# Side-chain preferences at a nanobody interface with an archaeal SCP2 domain

The target is an SCP2 sterol-binding domain-containing protein from a Candidatus Jordarchaeia archaeon, and the binder is a 119-residue nanobody.

Target sequence: MMATIEQADACFHHSVKRMKALSEEGYGEGWEPFKMCFWMKDLNRGYLLKFKENGILEDSEIVTKEPTDVSAVVIMTSDDWVGQHTKEVDLAEKYYSGEMKIKGDVAALQRYKTFASYEPYYPPGHPKYKGESG

Starting nanobody: QVKLQESGGGLVQPGGSLRLSCASSVPVFSISVMGWYRQAPGKQRELVAGIFSNGNTHYADSVKGRFTISRDDAKNTVFLQMNSLTTEDTAVYYCNALDLSGDEPVSYWGQGTQVTVSS

In silico complex, binder last:
């Protein structure tokens, strides 16, 4: 079942806050500035991340056209995007299987994975979503 | 309130080894990221190594291949095994717990333990 725009956006906003915190702790030390975009081919919607020196997350944006002025574009489905946040999908496995494609610098995905190592997140509307503790 | 207590620091010769421990007042598997930082005199504090709740690890380039971060969930303890030490590793080493589970990130620090590498 294809994820909704609302689910995909919720995952992006959730992850941006956590990535910013990790990036400020030095987990990207030594990296050159770069931009990358996760492009949801089934939604025509992209999640743009801009990192300055040492991997500090400087800016984030939702775009409706696939960008060309970035270090890398990761082309994937909304289901895989949500799945990597719930920890049910491994993006490296999707890349090696050919289900996900990368235009540009493949190393950008490895840098992103440094910041994506955290607990599962289930957006509102996901079967495992719990809006309150029971 | 997470309380962290480091131990295992001391004086060691170049090429030697030390193992640091960080005891946590809460289960370490419940903390998003446990990290070791160090601060040498006159320098800014820097990340040395981190271990995430899922077990993934991260190392600063200066310590890769020499240091190993690990944890023992039954003992609520995180370890830093430091091998092939050099004088550049001399610093106060701090344990950190970064909780990313709530609305705002929260960071907790230990008091630090001194590591001195000297011939």
């Amino acid at each position: 079942m294809m994820a909704t725009i609302e689910q995909a956006d919720a995952c992006f906003h959730h992850s941006v806050k956590r990535m910013k915190a990790l990036s400020e702790e030095g987990y990207g030390e030594g990296w050159e500035p770069f931009k990358m975009c996760f492009w949801m081919k089934d939604l025509n919607r992209g999640y743009l991340l801009k990192f300055k020196e040492n991997g500090i997350l400087e800016d984030s944006e939702i775009v409706t056209k696939e960008p060309t002025d970035v270090s890398a574009v990761v082309i994937m489905t909304s289901d895989d995007w949500v799945g990597q946040h719930t920890k049910e999908v491994d993006l490296a496995e999707k890349y090696y299987s050919g289900e996900m494609k990368i235009k540009g610098d493949v190393a950008a995905l490895q840098r992103y994975k440094t910041f994506a190592s955290y607990e599962p997140y289930y957006p509102p509307g996901h079967p495992k979503y719990k809006g309150e503790s029971g | 309130q997470v309380k962290l207590q480091e131990s295992g620091g001391g004086l060691v010769q170049p090429g030697g080894s030390l193992r640091l421990s960080c005891a946590s007042s809460v289960p370490v598997f419940s903390i998003s990221v446990m990290g070791w930082y160090r601060q040498a005199p006159g320098k800014q504090r820097e990340l040395v190594a981190g271990i995430f709740s899922n077990g993934n690890t991260h190392y600063a380039d200066s310590v890769k291949g020499r240091f190993t971060i690990s944890r023992d969930d039954a003992k609520n303890t995180v370890f830093l095994q430091m091998n092939s030490l050099t004088t550049e590793d001399t610093a106060v080493y701090y344990c950190n717990a970064l909780d990313l589970s709530g609305d705002e990130p929260v960071s907790y620090w230990g008091q630090g333990t001194q590591v001195t590498v000297s011939s």

The site comprises target K17, R18, A21, L22 and E25, which lie in helix, together with loop residues G26, Y27 and S117 to E119. Numbering is sequential along each chain rather than following an antibody scheme. All structures and effects on binding described here are computed, and none has been measured in a laboratory.

Each design adds mutations to the template, the best nanobody so far, and is compared with it. Mutations are always in the nanobody, and they are carried forward only when a design becomes the template.

## The acidic positions and Y27

The first design combines S53T in CDR2 with S107K in CDR3. S53 only grazes target E119, and S107 has no lasting contact. The variant's affinity for the target is estimated to be higher than that of the starting nanobody, and it becomes the template. T53 remains peripheral, whereas K107 forms a salt bridge with target E25. This charge pairing is the likelier source of the gain, although neither mutation is tested alone.

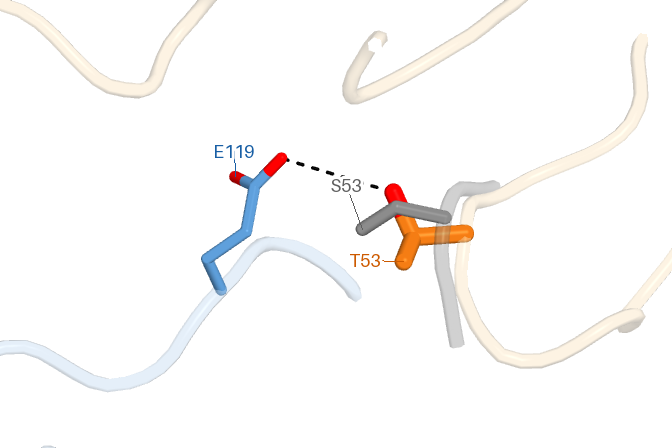
S53T beside target E119, with the old side chain in gray, the new one in orange and target residues in blue. Throughout, dashed lines are the polar contacts of just the one model drawn; some don't hold up in repeat predictions, and the text doesn't count them.

V28I alters a CDR1 residue that makes no steady contact, while H58N replaces a CDR2 histidine resting against target Y27. In the model, the pair appears strongly detrimental to binding. I28 stays out of contact and N58 still meets Y27. An amide may cover the tyrosine less well than a ring does, but the contacts do not account for so large a loss.

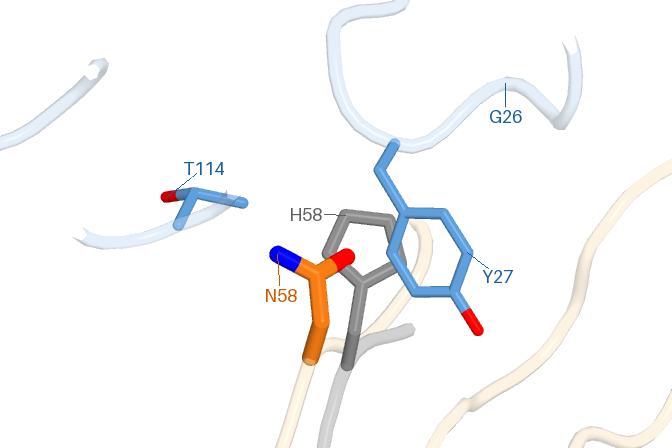
H58N with target G26, Y27 and T114.

## CDR3 against K17 and R18

The next design carries N54V, G102E and P105A. N54 in CDR2 has no stable partner, the G102 backbone hydrogen-bonds to target R18, and P105 lies against target K17 and A21. For this variant the predicted strength of binding grows, and it becomes the template, retaining T53 and K107.

V54 now packs against target S117, E102 keeps the backbone bond, and A105 only brushes A21. Nanobody N56 gains a hydrogen bond to S117, while V33 and L100 settle against target Y27 and L22, respectively. D103 loses its backbone bond to K17, but in this template forms salt bridges with K17 and R18. A more acidic loop plausibly suits this basic patch, though the credit cannot be divided among the mutations.

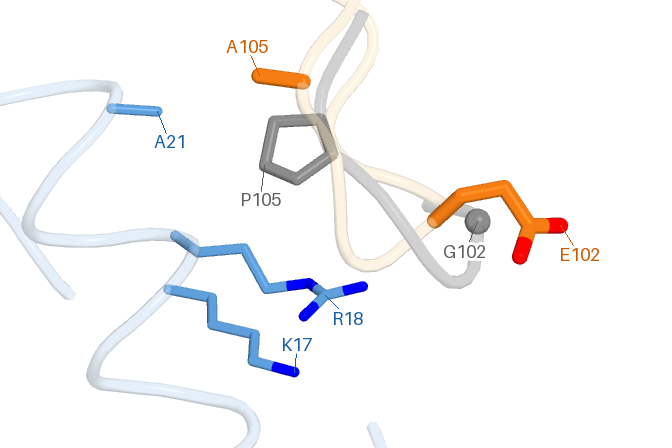
P105A and G102E with target K17, R18 and A21.

V54R, S101W and E102R replace the valine on target S117 and the CDR3 residues whose backbones bond to target R18. Affinity is estimated to be far lower than the template's. R54 turns to target K87, W101 lies against target E119, and R102 has no steady contact. The N56 bond to S117 and the D103 salt bridge to R18 also disappear. Added bulk and positive charge probably displace CDR3 from the basic helix.

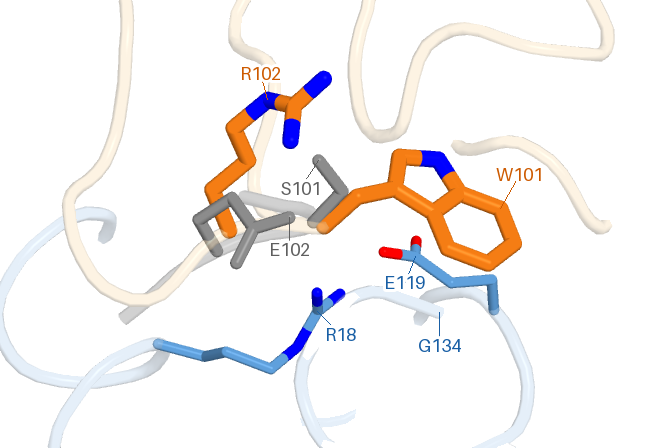
S101W and E102R with target R18 and E119.

Another design joins E102R to D103E and K107H. In the template, E102 bonds to target R18 through its backbone, D103 pairs with target K17 and R18, and K107 pairs with target E25. The combination appears highly detrimental to predicted binding. R102 keeps the backbone bond, but E103 pairs only with K17, and H107 offers E25 a hydrogen bond in place of a salt bridge. Nanobody S101 loses its bond to R18, and Y37 its bond to the E25 backbone. Poorer charge matching on both patches is a reasonable explanation.

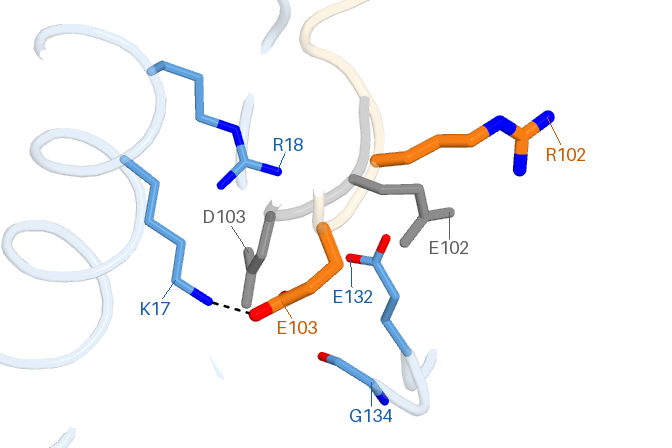
D103E and E102R with target K17 and R18.

## CDR2 and the neighbouring loops

S32A, T53H and L100I involve every CDR. S32 hydrogen-bonds to target E119, T53 has no steady contact, and L100 lies on target R18 and L22 while bonding to R18 through its backbone. The computed strength of binding shrinks sharply. The model finds no reliable placement for the nanobody, so new contacts cannot be assigned. Alanine lacks the hydroxyl that meets E119, and isoleucine branches closer to the backbone than leucine; either could matter.

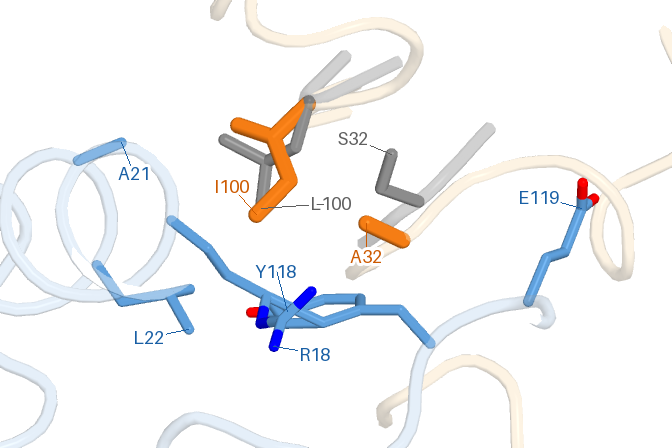
L100I and S32A with target R18, L22 and E119.

G50A adds a methyl group to a CDR2 position that skims target Y27, and S101G removes the side chain of a residue whose backbone bonds to target R18. The variant's estimated affinity is far below the template's, and its binding geometry is uncertain. Position 50 may have little spare room, or glycine may leave CDR3 too flexible.

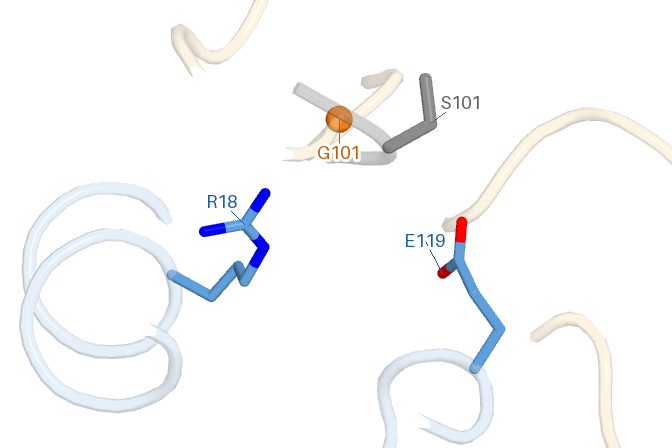
S101G, laid onto the template's pose, with target R18 and E119.

G50Y, T53D and D103Y change the glycine beside target Y27, a threonine without a steady partner, and the aspartate paired with target K17 and R18. Together they appear severely detrimental to modelled binding, and no dependable complex emerges. Tyrosine cannot form the salt bridges of D103 and may crowd position 50, while D53 could bring negative charge near target E119.

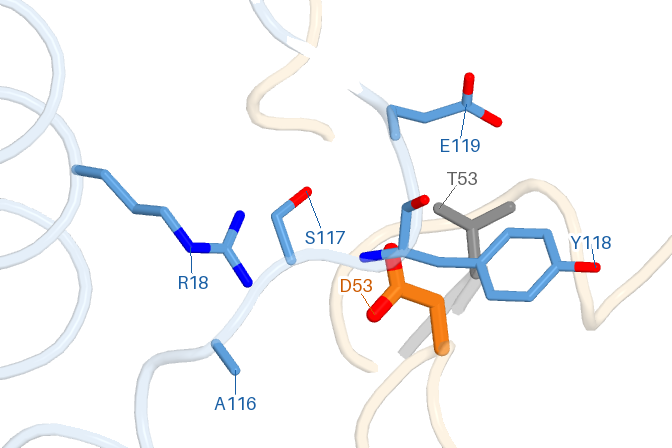
T53D with target R18, S117, Y118 and E119.

G50F and D103T revisit the glycine near target Y27 and the aspartate on target K17 and R18, leaving T53 intact. Predicted binding weakens greatly, again without a trustworthy pose. T53D is therefore not needed for such a loss. A ring at 50 and a neutral residue at 103 are common to both designs, and their effects cannot be separated.

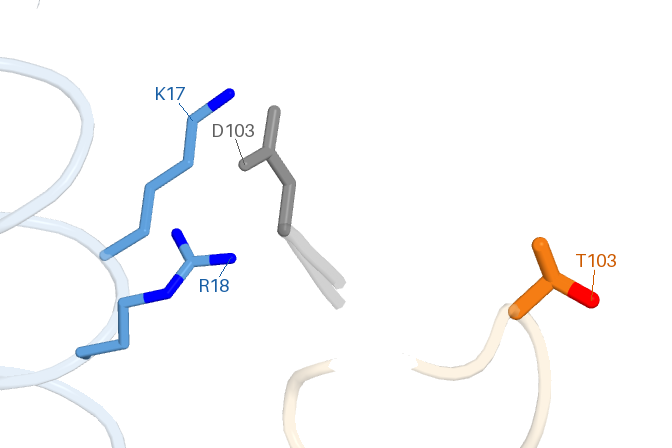
D103T, laid onto the template's pose, with target K17 and R18.

V54D places an acid where valine packs against target S117, and E102G restores glycine at a position whose backbone bonds to target R18. Affinity is estimated to be much lower than the template's. D54 scarcely reaches S117, G102 loses steady contact, and the S101 bond to R18 and the D103 contacts with target K17 go too. Glycine did bond to R18 in the starting nanobody, so its effect seems to depend on the surrounding residues.

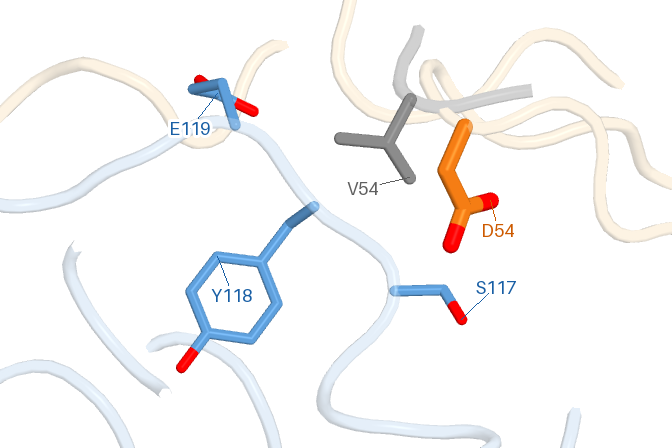
V54D with target S117, Y118 and E119.

## The surface around L22 and S117

H58W and L100Y enlarge the residue on target Y27 and the one on target R18 and L22. The pair appears very detrimental to computed binding. W58 adds a hydrogen bond to the Y27 backbone, and Y100 extends its packing to target A21. However, positions 100 to 102 all lose their backbone bonds to R18, and V54 leaves target S117. The larger rings probably gain local contact at the expense of the overall fit.

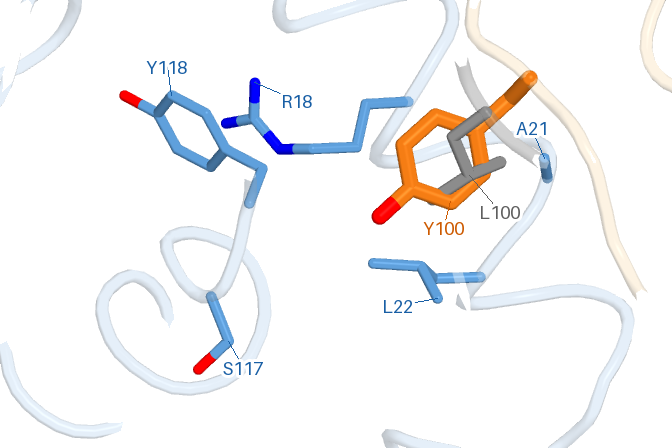
L100Y with target R18, A21 and L22.

S32R and V54L lengthen the serine bonded to target E119 and the valine against target S117. The predicted strength of binding falls steeply. Neither new side chain finds a steady partner, even though arginine could in principle pair with E119. Nanobody V33 also leaves target Y27, S101 loses its bond to target R18, and D103 no longer packs on target K17. This edge of the site seems to suit short side chains.

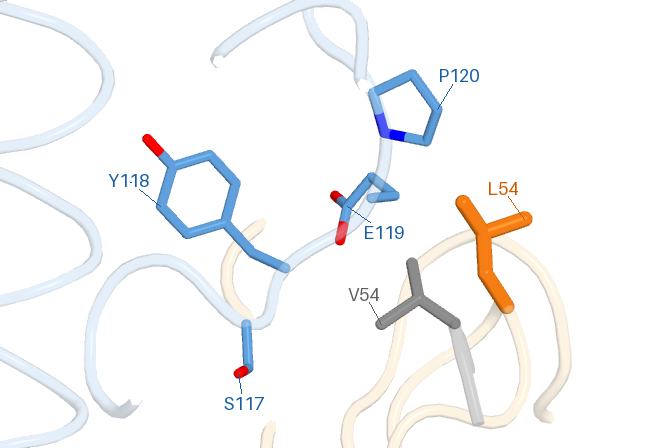
V54L with target S117, Y118 and E119.

V33I extends the CDR1 valine on target Y27, and S101D introduces an acid where the backbone bonds to target R18. The variant's affinity is estimated to be far lower than the template's. I33 shifts to target L22, which L100 no longer touches, and D101 sits near the like charge of target E119. The V54 contact with target S117 and the E102 bond to R18 are also lost. Repulsion from E119 may explain why extra acidity does not suit this part of CDR3.

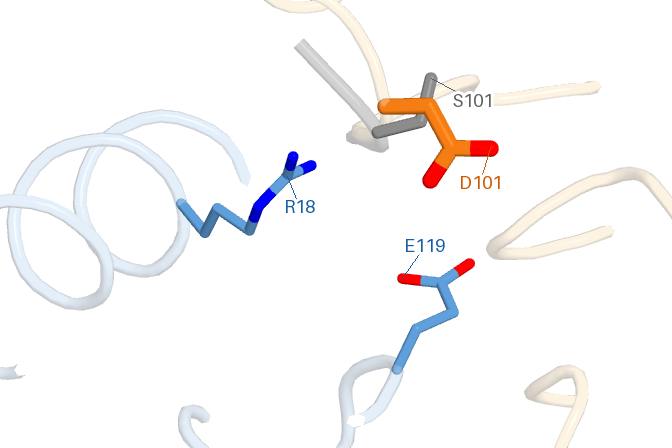
S101D with target R18 and E119.

S32F removes the hydroxyl bonded to target E119, while F52D replaces the CDR2 ring spanning target L22, Y27 and S117. These mutations appear heavily detrimental to predicted binding. F32 has no steady contact, D52 forms a salt bridge with target R18, and the nanobody shifts. T53 now bonds to E119, V54 and N56 move from S117 to target Y118, and V33 leaves Y27. The new polar contacts apparently cannot replace the lost nonpolar packing and serine bond.

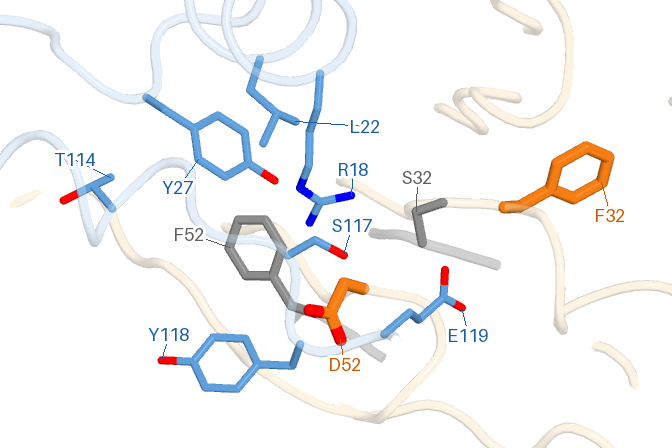
F52D and S32F with target R18, L22, Y27, S117 and E119.

V54D, L100W and S101H alter the valine on target S117, the leucine on target R18 and L22, and the adjacent serine, which like L100 bonds to R18 through its backbone. Modelled binding strength drops substantially. D54 moves to target Y118, W100 lies on R18 and target A21 rather than L22, and H101 makes no steady contact. Both backbone bonds vanish, along with the D103 salt bridge to R18. As with Y100, bulk seems to disturb the loop's seating.

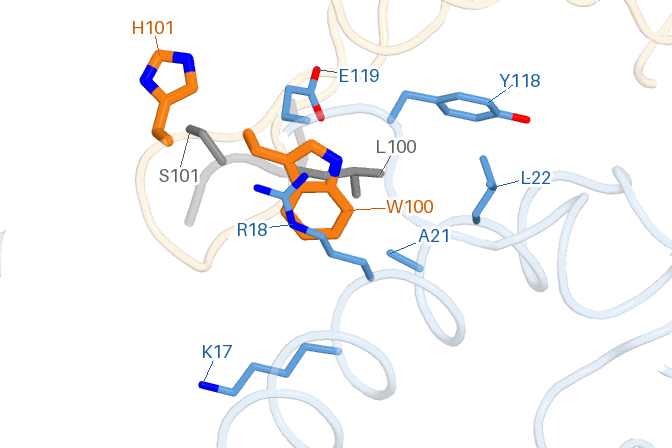
L100W and S101H with target R18, A21, L22 and E119.

## Contacts with E25 and L22

V54D is next paired with K107S, changing the valine on target S117 and the lysine paired with target E25. Estimated affinity is lower than the template's, though the loss is milder than in the other V54D designs. D54 has no stable contact and S107 barely reaches E25. The result is consistent with a useful salt bridge at 107, and suggests that the CDR3 mutations at 100 to 102 deepened the earlier V54D losses.

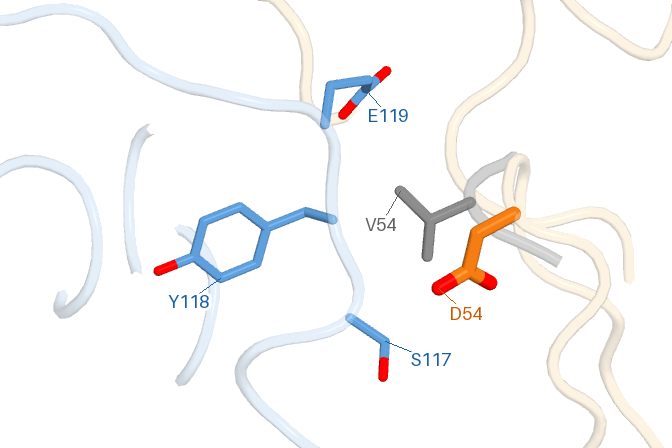
V54D with target S117, Y118 and E119.

F52L, D103S and K107F replace the ring across target L22, Y27 and S117, the acid on target K17 and R18, and the base on target E25. The set appears strongly detrimental to computed binding, and the nanobody cannot be placed with confidence. Leucine offers less surface than phenylalanine and neither charge survives, so several causes are plausible.

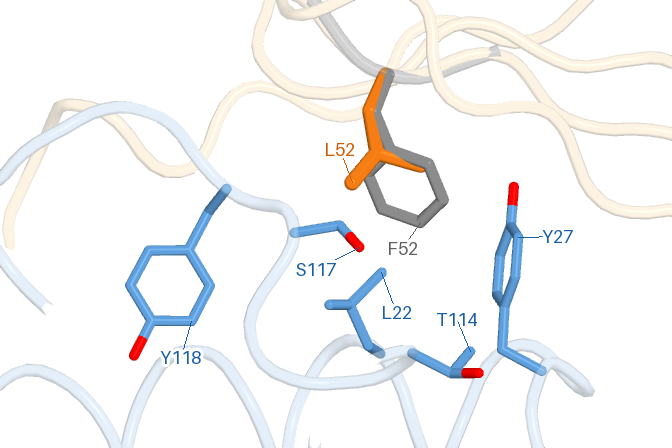
F52L, laid onto the template's pose, with target L22, Y27 and S117.

S32G removes the side chain bonded to target E119, and L98P replaces a CDR3 leucine that rests on target L22. The predicted strength of binding shrinks drastically, with no reliable pose. Besides removing these side chains, the mutations may distort the backbone, particularly through a proline at the base of CDR3.

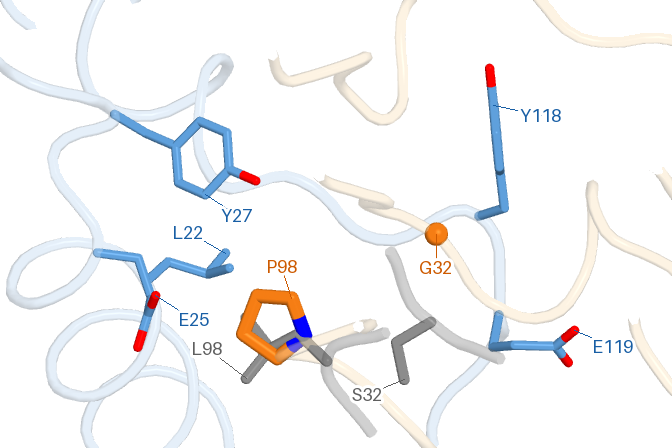
L98P and S32G with target L22, Y27 and E119.

## The interface as a whole

The best design is the third, carrying S53T, N54V, G102E, P105A and S107K. Its interface is modelled with confidence, and it is predicted to bind far better than the starting nanobody.

Final nanobody: QVKLQESGGGLVQPGGSLRLSCASSVPVFSISVMGWYRQAPGKQRELVAGIFTVGNTHYADSVKGRFTISRDDAKNTVFLQMNSLTTEDTAVYYCNALDLSEDEAVKYWGQGTQVTVSS

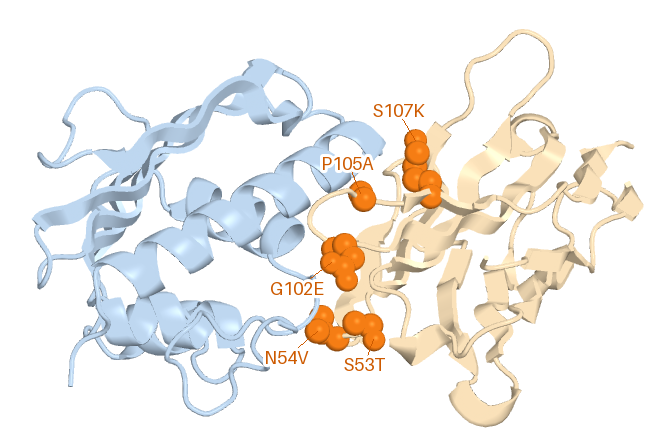
The final complex, with the target in pale blue, the nanobody in pale orange and side chains that differ from the start as orange spheres.

Because every design changes several residues, preferences at single positions remain inferences. The predictions favor a nonpolar centre, with nanobody F52, L98 and L100 on target L22, and V33, L47, F52 and H58 around target Y27. They also favor matched charges beside it: an aspartate at 103 for target K17 and R18, and a lysine at 107 for target E25, to which framework Y37 also bonds. Leucine, serine and glutamate at 100 to 102 present their backbone to R18. Along the target's S117 to E119 loop, compact residues fare best, with V54 and N56 meeting S117 and the S32 hydroxyl meeting E119.

The changes to avoid, on these predictions, are any side chain at 50, large rings at 100 or 101, an acid at 101, arginine at 102, proline at 98, and loss of F52, S32 or the charges at 103 and 107. Even conservative substitutions deserve caution, and a new contact is a poor trade if it pulls CDR3 away from target R18.